# Nanobody variants against a freshwater metagenome protein

The target was an unannotated protein from a freshwater metagenome, possibly one domain of a larger chain. Its site consisted of loops and adjoining helices, and the binder was a 118-residue nanobody.

Target sequence: MSDVNLARIIKDGEQIYVQPLMPIASAHITVKRSGPININRATISDFDSLPGVGPVIAARIFSYRKTNGPFMSVEDLQKVSGIGIAKFAQLKNQVSV

Starting nanobody: QVQLQESGGGLVQPGGSLRLSCIASGRIDSSYFLGWFRQVPGKERTFVSGIWWGNGDTYYVNSVKGRFTISRDRAKNTVYLQMNSLKPEDTAVYYCAAGSKYSGERYWGQGTQVTVSS

Predicted complex (target, then binder):
């Protein structure tokens, strides 16, 4: 079985890329981000994929957004418990609003 | 600088409708998020609804989904909140807010009272 996985440039919060598909082997269509994660649309799993963000902090980001509304800027991630200046510096280029 | 002026508040019976307007003066570009927050005396101001000025993406707190609709009119530099099926729990001062994703500056209007009462 062969599969085609199409790569394309996607706006905020979505990525689809094409992995080279082999003439054999099972195909896996993997959605990978091609740009920053939109923190106002991201799932807990998306947050968990960020450097320095594990399941606990990912859940805190999700809960903060649910309670307080969308982030107006990525810097507002620092309002979430567990995301201080150092952790935000690791994240800032991998997130968007 | 951005200045925000709300209007459209008032007294309405349960089940009624109001349309809030927020006119922005000053420069608003695609980087801005504009929206509505509300505050009941003695409580924190809470998010109601918002819209990105550029792409028009909208956000709503769950308690107003299906009842409130936010929209923007770029030509008039105005954001609207159409509020339908109003409940006594919606009684609050409604504030317009604006902020750019590129700065920490946030702007607030003076508020407009919405009262839902029989």
């Amino acid at each position: 079985m062969s599969d085609v996985n199409l790569a394309r440039i996607i706006k905020d919060g979505e990525q689809i890329y094409v992995q080279p598909l082999m003439p054999i082997a099972s195909a896996h269509i993997t959605v990978k981000r091609s740009g920053p994660i939109n923190i106002n649309r991201a799932t807990i799993s998306d947050f968990d994929s960020l450097p320095g963000v594990g399941p606990v902090i990912a859940a805190r980001i999700f809960s903060y957004r649910k309670t307080n509304g969308p982030f107006m800027s990525v810097e507002d991630l620092q309002k979430v418990s567990g995301i201080g200046i150092a952790k935000f510096a690791q994240l800032k280029n991998q997130v968007s609003v | 600088q951005v200045q925000l002026q709300e209007s459209g508040g008032g007294l309405v019976q349960p089940g009624g409708s109001l349309r809030l307007s927020c006119i922005a003066s000053g420069r608003i570009d695609s980087s801005y998020f504009l929206g509505w927050f509300r505050q009941v005396p003695g409580k924190e101001r809470t998010f109601v609804s918002g819209i990105w000025w550029g792409n028009g993406d909208t956000y709503y707190v769950n308690s107003v989904k299906g009842r409130f609709t936010i929209s923007r009119d770029r030509a008039k530099n105005t954001v609207y909140l159409q509020m339908n099926s109003l409940k006594p729990e919606d009684t609050a001062v409604y504030y317009c807010a604006a902020g750019s994703k590129y700065s920490g500056e946030r702007y607030w209007g003076q508020g407009t009272q919405v009262t839902v009462s029989s």

Numbering ran sequentially along each chain, without an antibody scheme. All structures and binding effects were computed, and confirming them would take experiments.

At the start, the nanobody's Phe33, Phe37, Phe47 and Trp52 covered the target's Gly69, Pro70 and Met72, while CDR2 met target Asn40 and Arg41. Each variant was built on and compared with the baseline, the best design up to that point.

## 1. Lys101Arg

Lys101Arg in CDR3 made predicted binding much weaker. The lysine had rested against Val97, the target's last residue, and the arginine variant had no reliable pose. The charge was unchanged, so the broader guanidinium group may have fitted poorly in this setting.

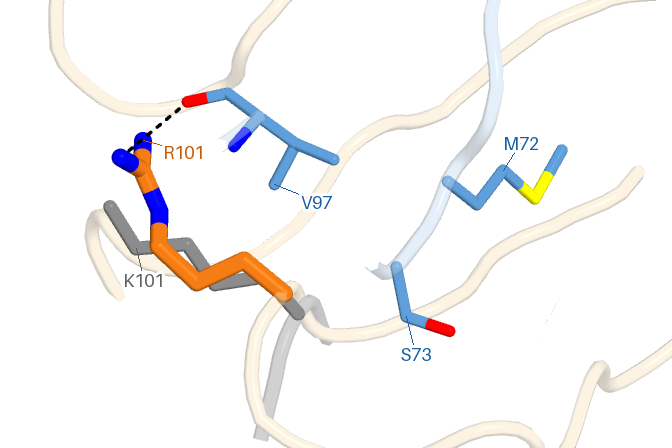
Lys101Arg near target Met72, Ser73 and Val97, with the old side chain gray, the new one orange and target residues blue. Dashes in these pictures mark polar contacts in a single prediction; a bond that most other predictions lack is treated as absent in the text.

## 2. Gly99Lys

Gly99Lys, also in CDR3, gave a far poorer predicted binder. The glycine had only grazed target Met72. Lysine added length and positive charge, but no convincing complex emerged to show why that hurt.

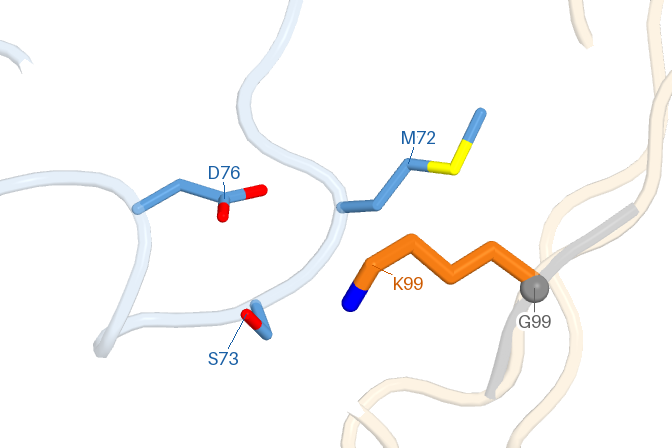
Gly99Lys overlaid on the baseline pose, near target Met72, Ser73 and Asp76.

## 3. Phe33Ile, Tyr59Gln, Ser100Gly, Lys101Tyr

With Phe33Ile, Tyr59Gln, Ser100Gly and Lys101Tyr, predicted binding was much weaker. The binder lost the rings that had covered target Pro70 from CDR1 and CDR2, along with a CDR3 charge. Its placement became uncertain, and no single mutation could be blamed.

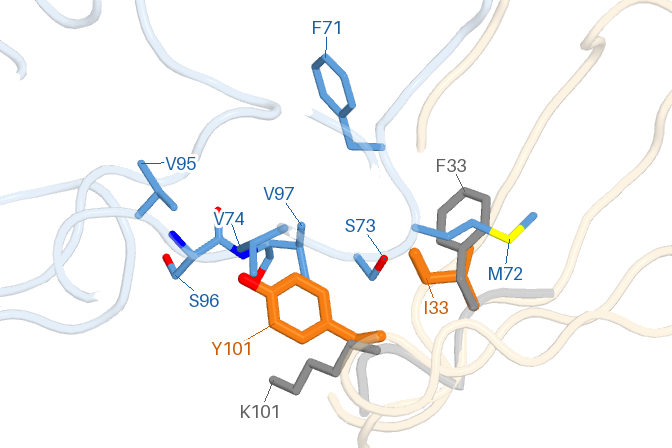
Lys101Tyr and Phe33Ile on the baseline pose, near target Phe71, Met72, Ser73 and Val97.

## 4. Gly99Arg

Gly99Arg left predicted binding about the same. The arginine lay against target Met72 and formed a salt bridge with Asp76, though close to the like-charged Lys79. The pose shifted, giving framework Phe47 a backbone hydrogen bond with target Thr67, but the contacts with target Val97 and Tyr59's hydrogen bond to target Arg41 disappeared. Gains and losses seemed to cancel, and the baseline stayed.

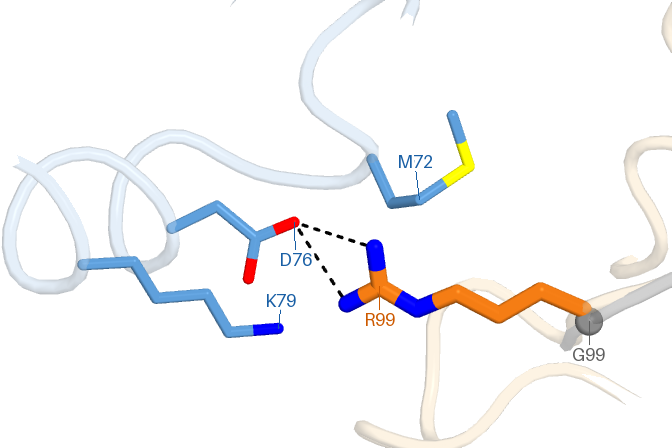
Gly99Arg near target Met72, Asp76 and Lys79, with the old binder overlaid on the new pose.

## 5. Tyr59Ile

Tyr59Ile in CDR2 was a much poorer predicted binder. The tyrosine had packed against target Asn40, Arg41 and Pro70 and hydrogen-bonded to Arg41. No dependable pose remained, suggesting that a short, branched side chain could not span those residues as the ring had.

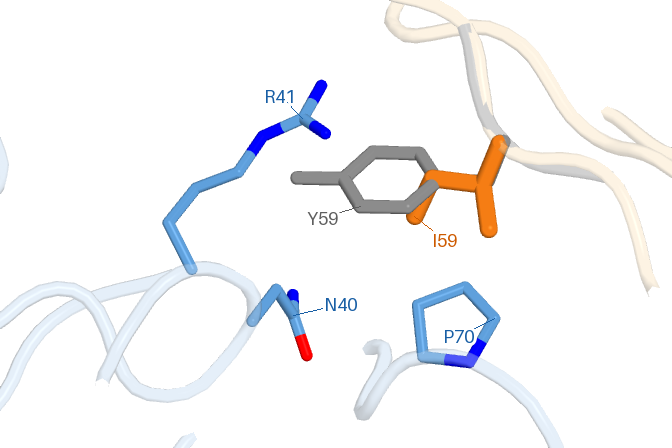
Tyr59Ile on the baseline pose, beside target Asn40, Arg41 and Pro70.

## 6. Arg106Gly

After Arg106Gly in CDR3, predicted binding became far weaker. The arginine had touched target Met72, hydrogen-bonded to Ser73 and paired with Asp76. Glycine could supply none of this and may also have loosened the loop, and the complex was no longer well defined.

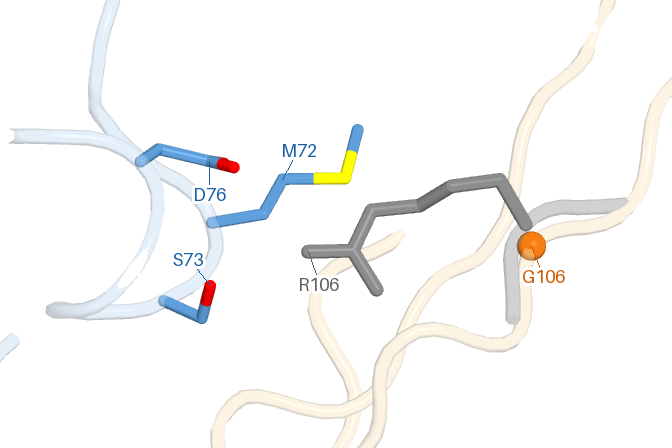
Arg106Gly on the baseline pose, beside target Met72, Ser73 and Asp76.

## 7. Phe33Tyr, Tyr59Asn, Gly99Phe, Lys101Tyr

Combining Phe33Tyr, Tyr59Asn, Gly99Phe and Lys101Tyr produced much weaker predicted binding. New aromatic bulk entered the region facing target Met72 and Val97, while a small amide replaced the ring beside target Arg41. Without a credible pose, crowding and lost packing could not be told apart.

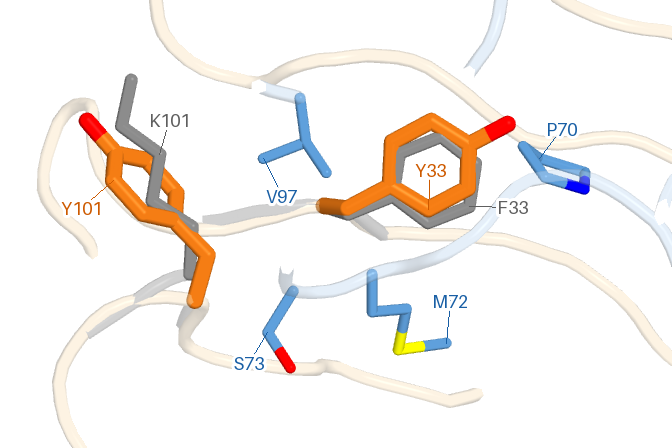
Lys101Tyr and Phe33Tyr on the baseline pose, near target Pro70, Met72, Ser73 and Val97.

## 8. Phe33Tyr, Asp57Tyr, Tyr59Trp, Ser100Ala

The variant carrying Phe33Tyr, Asp57Tyr, Tyr59Trp and Ser100Ala was a far poorer predicted binder. It could not be placed reliably. Position 59 stayed aromatic, but its larger ring may have crowded the target's Asn40 and Arg41, and CDR2 also lost an acid near that arginine.

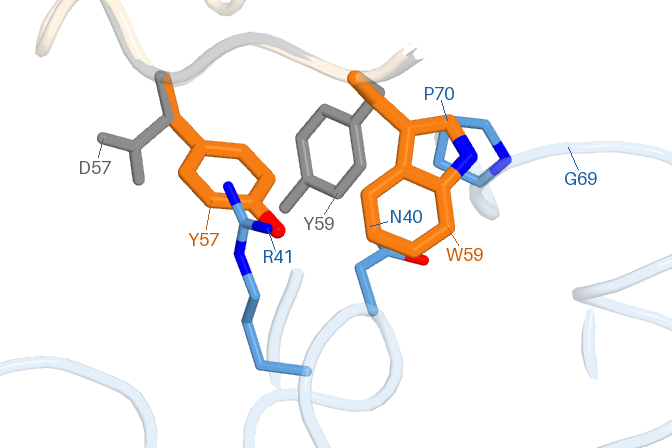
Tyr59Trp and Asp57Tyr on the baseline pose, near target Asn40, Arg41, Gly69 and Pro70.

## 9. Phe33Ser, Tyr59Asn, Gly99Ala, Lys101Arg

Predicted binding was much weaker with Phe33Ser, Tyr59Asn, Gly99Ala and Lys101Arg. Small polar side chains replaced the rings over target Pro70, probably leaving it poorly covered, and no clear pose resulted. The set also included Lys101Arg, which had been harmful alone.

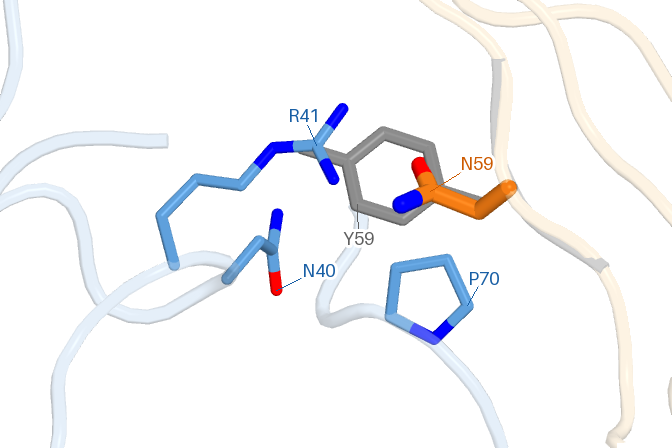
Tyr59Asn on the baseline pose, beside target Asn40, Arg41 and Pro70.

## 10. Phe33Met, Gly56Asp, Gly99Arg, Lys101Arg

Phe33Met, Gly56Asp, Gly99Arg and Lys101Arg together gave stronger predicted binding, and the variant became the baseline. Met33 kept the phenylalanine's packing on target Pro70 and Met72, while Asp56 made no stable contact. Arg99 again reached target Met72 and Asp76, near Lys79, and position 101 moved from target Val97 to Met72.

The pose shifted much as in variant 4. In the framework, Phe37 met target Asn68, Phe47 bonded backbone to backbone with target Thr67, and Val61 touched target Lys66. Tyr59 lost its hydrogen bond but kept its packing. Neither arginine had helped alone, so the gain appeared to depend on the combination or on the mutations not tested singly.

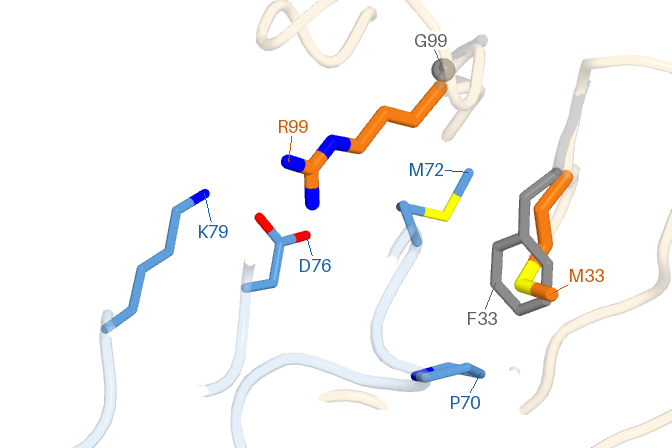
Phe33Met and Gly99Arg near target Pro70, Met72, Asp76 and Lys79, with the old binder overlaid on the new pose.

## 11. Asp57Gly, Tyr59Ser, Ser100Ala, Arg101Asn

Asp57Gly, Tyr59Ser, Ser100Ala and Arg101Asn made a much poorer predicted binder. Shorter side chains replaced those reaching the target's Arg41 loop and Met72. Thinning both parts of the interface at once may explain why no trustworthy pose was found.

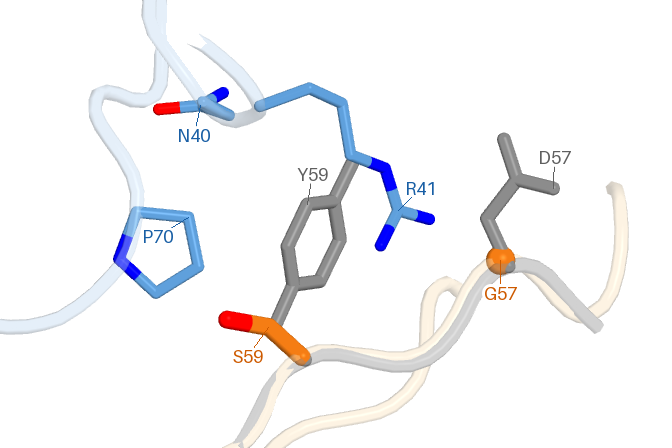
Tyr59Ser and Asp57Gly on the baseline pose, near target Asn40, Arg41 and Pro70.

## 12. Ser31Arg, Thr58Arg, Tyr59Leu, Arg99Tyr

With Ser31Arg, Thr58Arg, Tyr59Leu and Arg99Tyr, predicted binding turned far weaker. The binding mode was unresolved. The set removed Tyr59's ring and Arg99's pairing with target Asp76, and put a positive charge near target Arg41, any of which could have contributed.

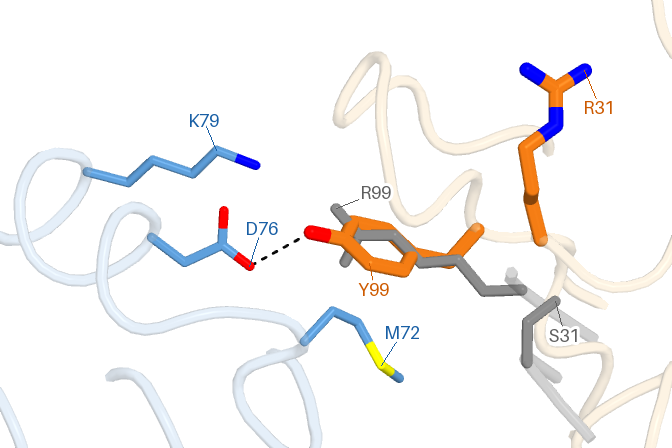
Arg99Tyr and Ser31Arg near target Met72, Asp76 and Lys79.

## 13. Ser31Lys

Predicted binding was essentially unchanged by Ser31Lys in CDR1. Like serine, the lysine only brushed target Met72, although Phe47 lost its packing on target Asn68. The position seemed peripheral, and the mutation was not kept.

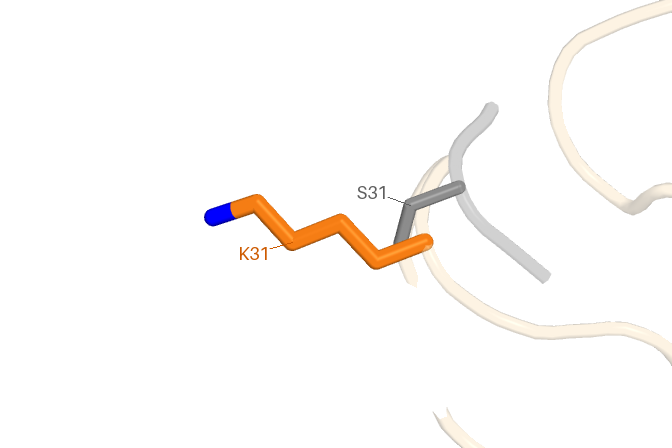
Ser31Lys, with no target residue close enough to draw.

## 14. Asp57Glu, Thr58Gln, Tyr59Met, Arg99Trp

Asp57Glu, Thr58Gln, Tyr59Met and Arg99Trp yielded a poorer predicted binder. The longer Glu57 formed a salt bridge with target Arg41, but position 58 lost its backbone hydrogen bond to that residue, and Met59 reached only target Asn40 and Pro70. Trp99 covered target Met72 without pairing with Asp76, and Phe47's bond to target Thr67 disappeared. The new salt bridge apparently did not offset these losses.

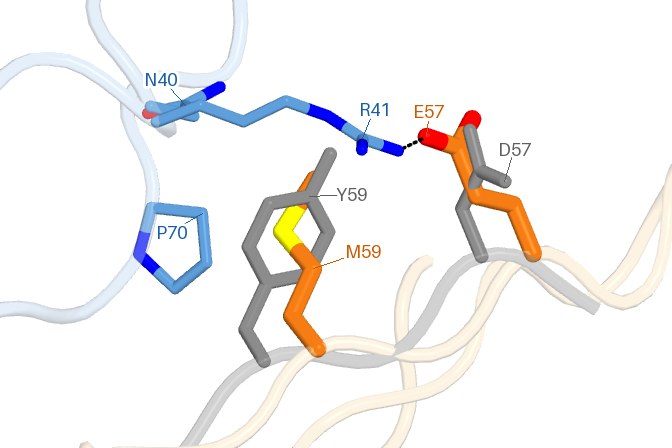
Tyr59Met and Asp57Glu beside target Asn40, Arg41 and Pro70.

## 15. Met33Val, Thr58Val, Arg99Met, Arg101Tyr

Much weaker predicted binding followed Met33Val, Thr58Val, Arg99Met and Arg101Tyr. Tyr59 was intact, yet the pose was uncertain. Shortening position 33 and neutralizing both arginines may have disrupted the cluster around target Met72, which faced a partly polar surface.

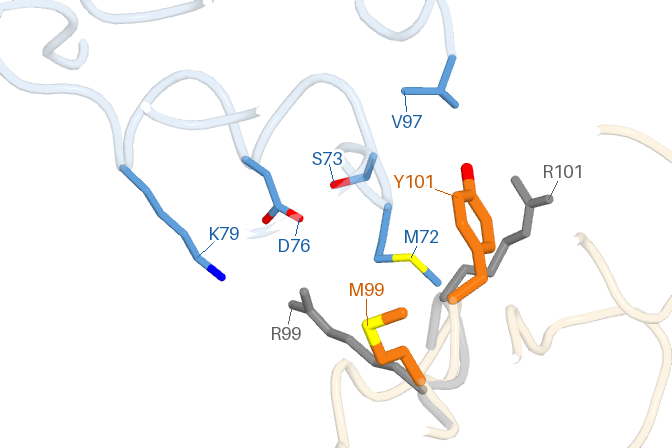
Arg101Tyr and Arg99Met on the baseline pose, near target Met72, Ser73, Asp76, Lys79 and Val97.

## 16. Ser31Tyr

Ser31Tyr was neither a better nor a poorer predicted binder. Even this large ring hardly reached target Met72. Framework contacts rearranged, with Phe47's backbone bond moving from target Thr67 to Lys66, and the baseline was retained.

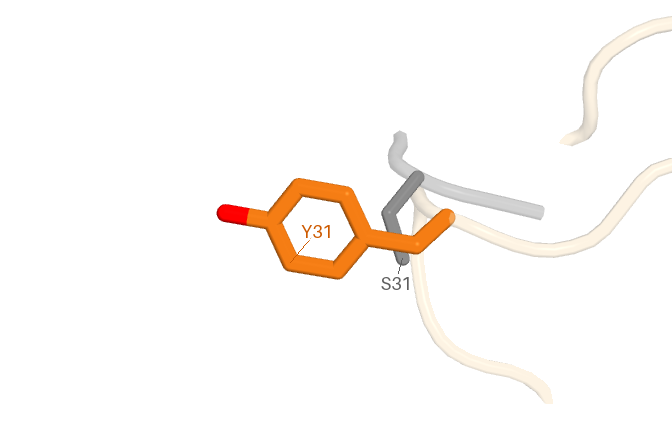
Ser31Tyr, with no target residue within drawing range.

## 17. Tyr32Phe, Gly54Ser, Ser103Ile, Gly104Pro

The set Tyr32Phe, Gly54Ser, Ser103Ile and Gly104Pro made a better predicted binder and became the baseline. Spread over the three CDRs, these positions had made no lasting target contact, and afterwards only Pro104 grazed target Lys79. Contacts did not explain the gain, though replacing glycines might have steadied the loops.

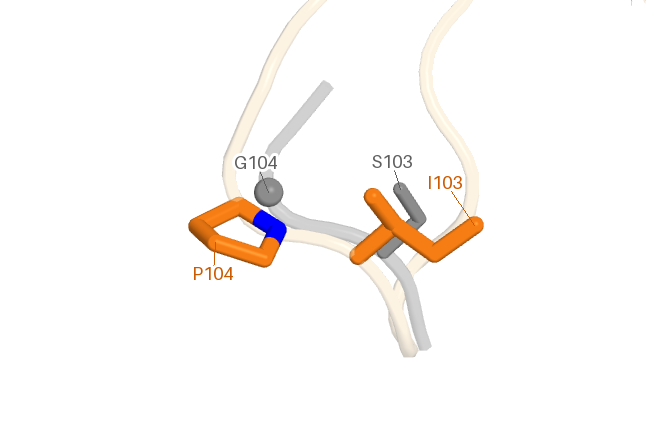
Gly104Pro and Ser103Ile, with no target residue near enough to show.

## 18. Asp57Asn, Thr58Tyr, Arg99Leu, Arg106Met

Asp57Asn, Thr58Tyr, Arg99Leu and Arg106Met left predicted binding far weaker. Asp57 had by now formed a salt bridge with target Arg41, and both this and position 58's backbone bond were lost. Leu99 still packed on target Met72 but could not pair with Asp76, and Met106 gave up the arginine's hydrogen bond to the backbone of target Asn68. The pose shifted, suggesting that nonpolar packing could not substitute for these polar links.

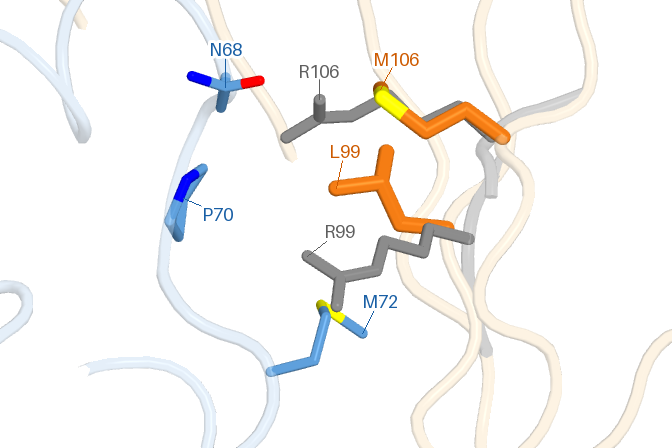
Arg99Leu and Arg106Met near target Asn68, Pro70 and Met72, with the old binder overlaid on the new pose.

## 19. Arg106Pro

With Arg106Pro, predicted binding was stronger, and the mutation was kept. Proline made no steady target contact, giving up the bond to target Asn68. Instead, Arg99 left target Asp76 and Lys79, hydrogen-bonded to the backbone of target Asn68 and Pro70, and packed on Gly69.

Removing Arg106 may have freed that spot for Arg99 and relieved repulsion from target Lys79. The glycine in variant 6 had been tried without an Arg99 to take over, and it lacked proline's rigidity.

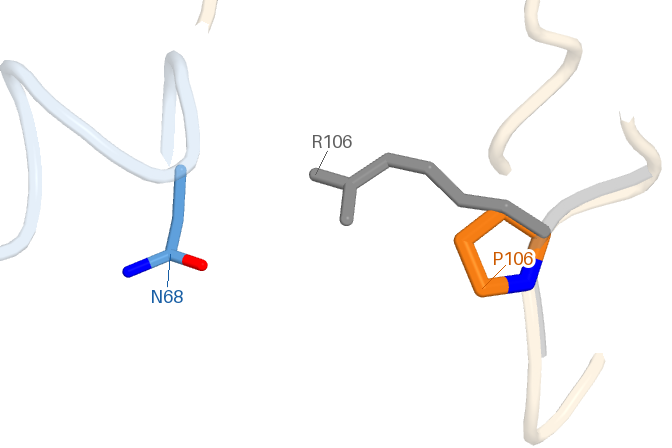
Arg106Pro near target Asn68.

## What the target wanted from a binder

Variant 19 was the best overall, a far better predicted binder than the start, with a confidently modelled interface. It carried Tyr32Phe, Phe33Met, Gly54Ser, Gly56Asp, Gly99Arg, Lys101Arg, Ser103Ile, Gly104Pro and Arg106Pro.

Final nanobody: QVQLQESGGGLVQPGGSLRLSCIASGRIDSSFMLGWFRQVPGKERTFVSGIWWSNDDTYYVNSVKGRFTISRDRAKNTVYLQMNSLKPEDTAVYYCAARSRYIPEPYWGQGTQVTVSS

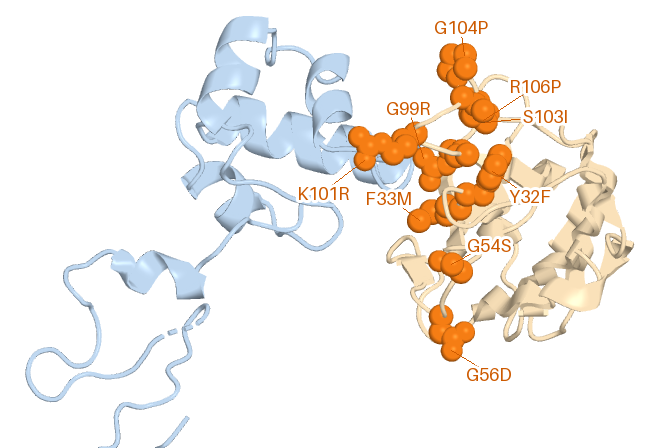
The final complex, with the target pale blue, the binder pale orange and side chains that differ from the start as orange spheres.

The predictions favored enclosing target Pro70 and Met72 with nonpolar surface, supplied by Met33, Phe47, Trp52 and the stems of Arg99 and Arg101. Those arginines also made polar links, Arg99 to the backbone of target Asn68 and Pro70, and Arg101 to target Glu75. At target Arg41, the favored arrangement was an acid at binder position 57, a backbone hydrogen bond from Thr58 and the ring of Tyr59. Framework Phe37, Glu44, Thr46, Phe47 and Val61 lined the target's Lys66 to Asn68 stretch.

The predictions argued against replacing Tyr59, since every variant that did so fared worse, although only isoleucine was tested alone. Sets that removed Arg99 also lost ground, and enlarging position 31 gained nothing. Proline at 104 and 106 was part of the favored CDR3, but that loop depended on context: Arg101 and the removal of Arg106 each hurt the starting design and appeared in improved variants only alongside Arg99.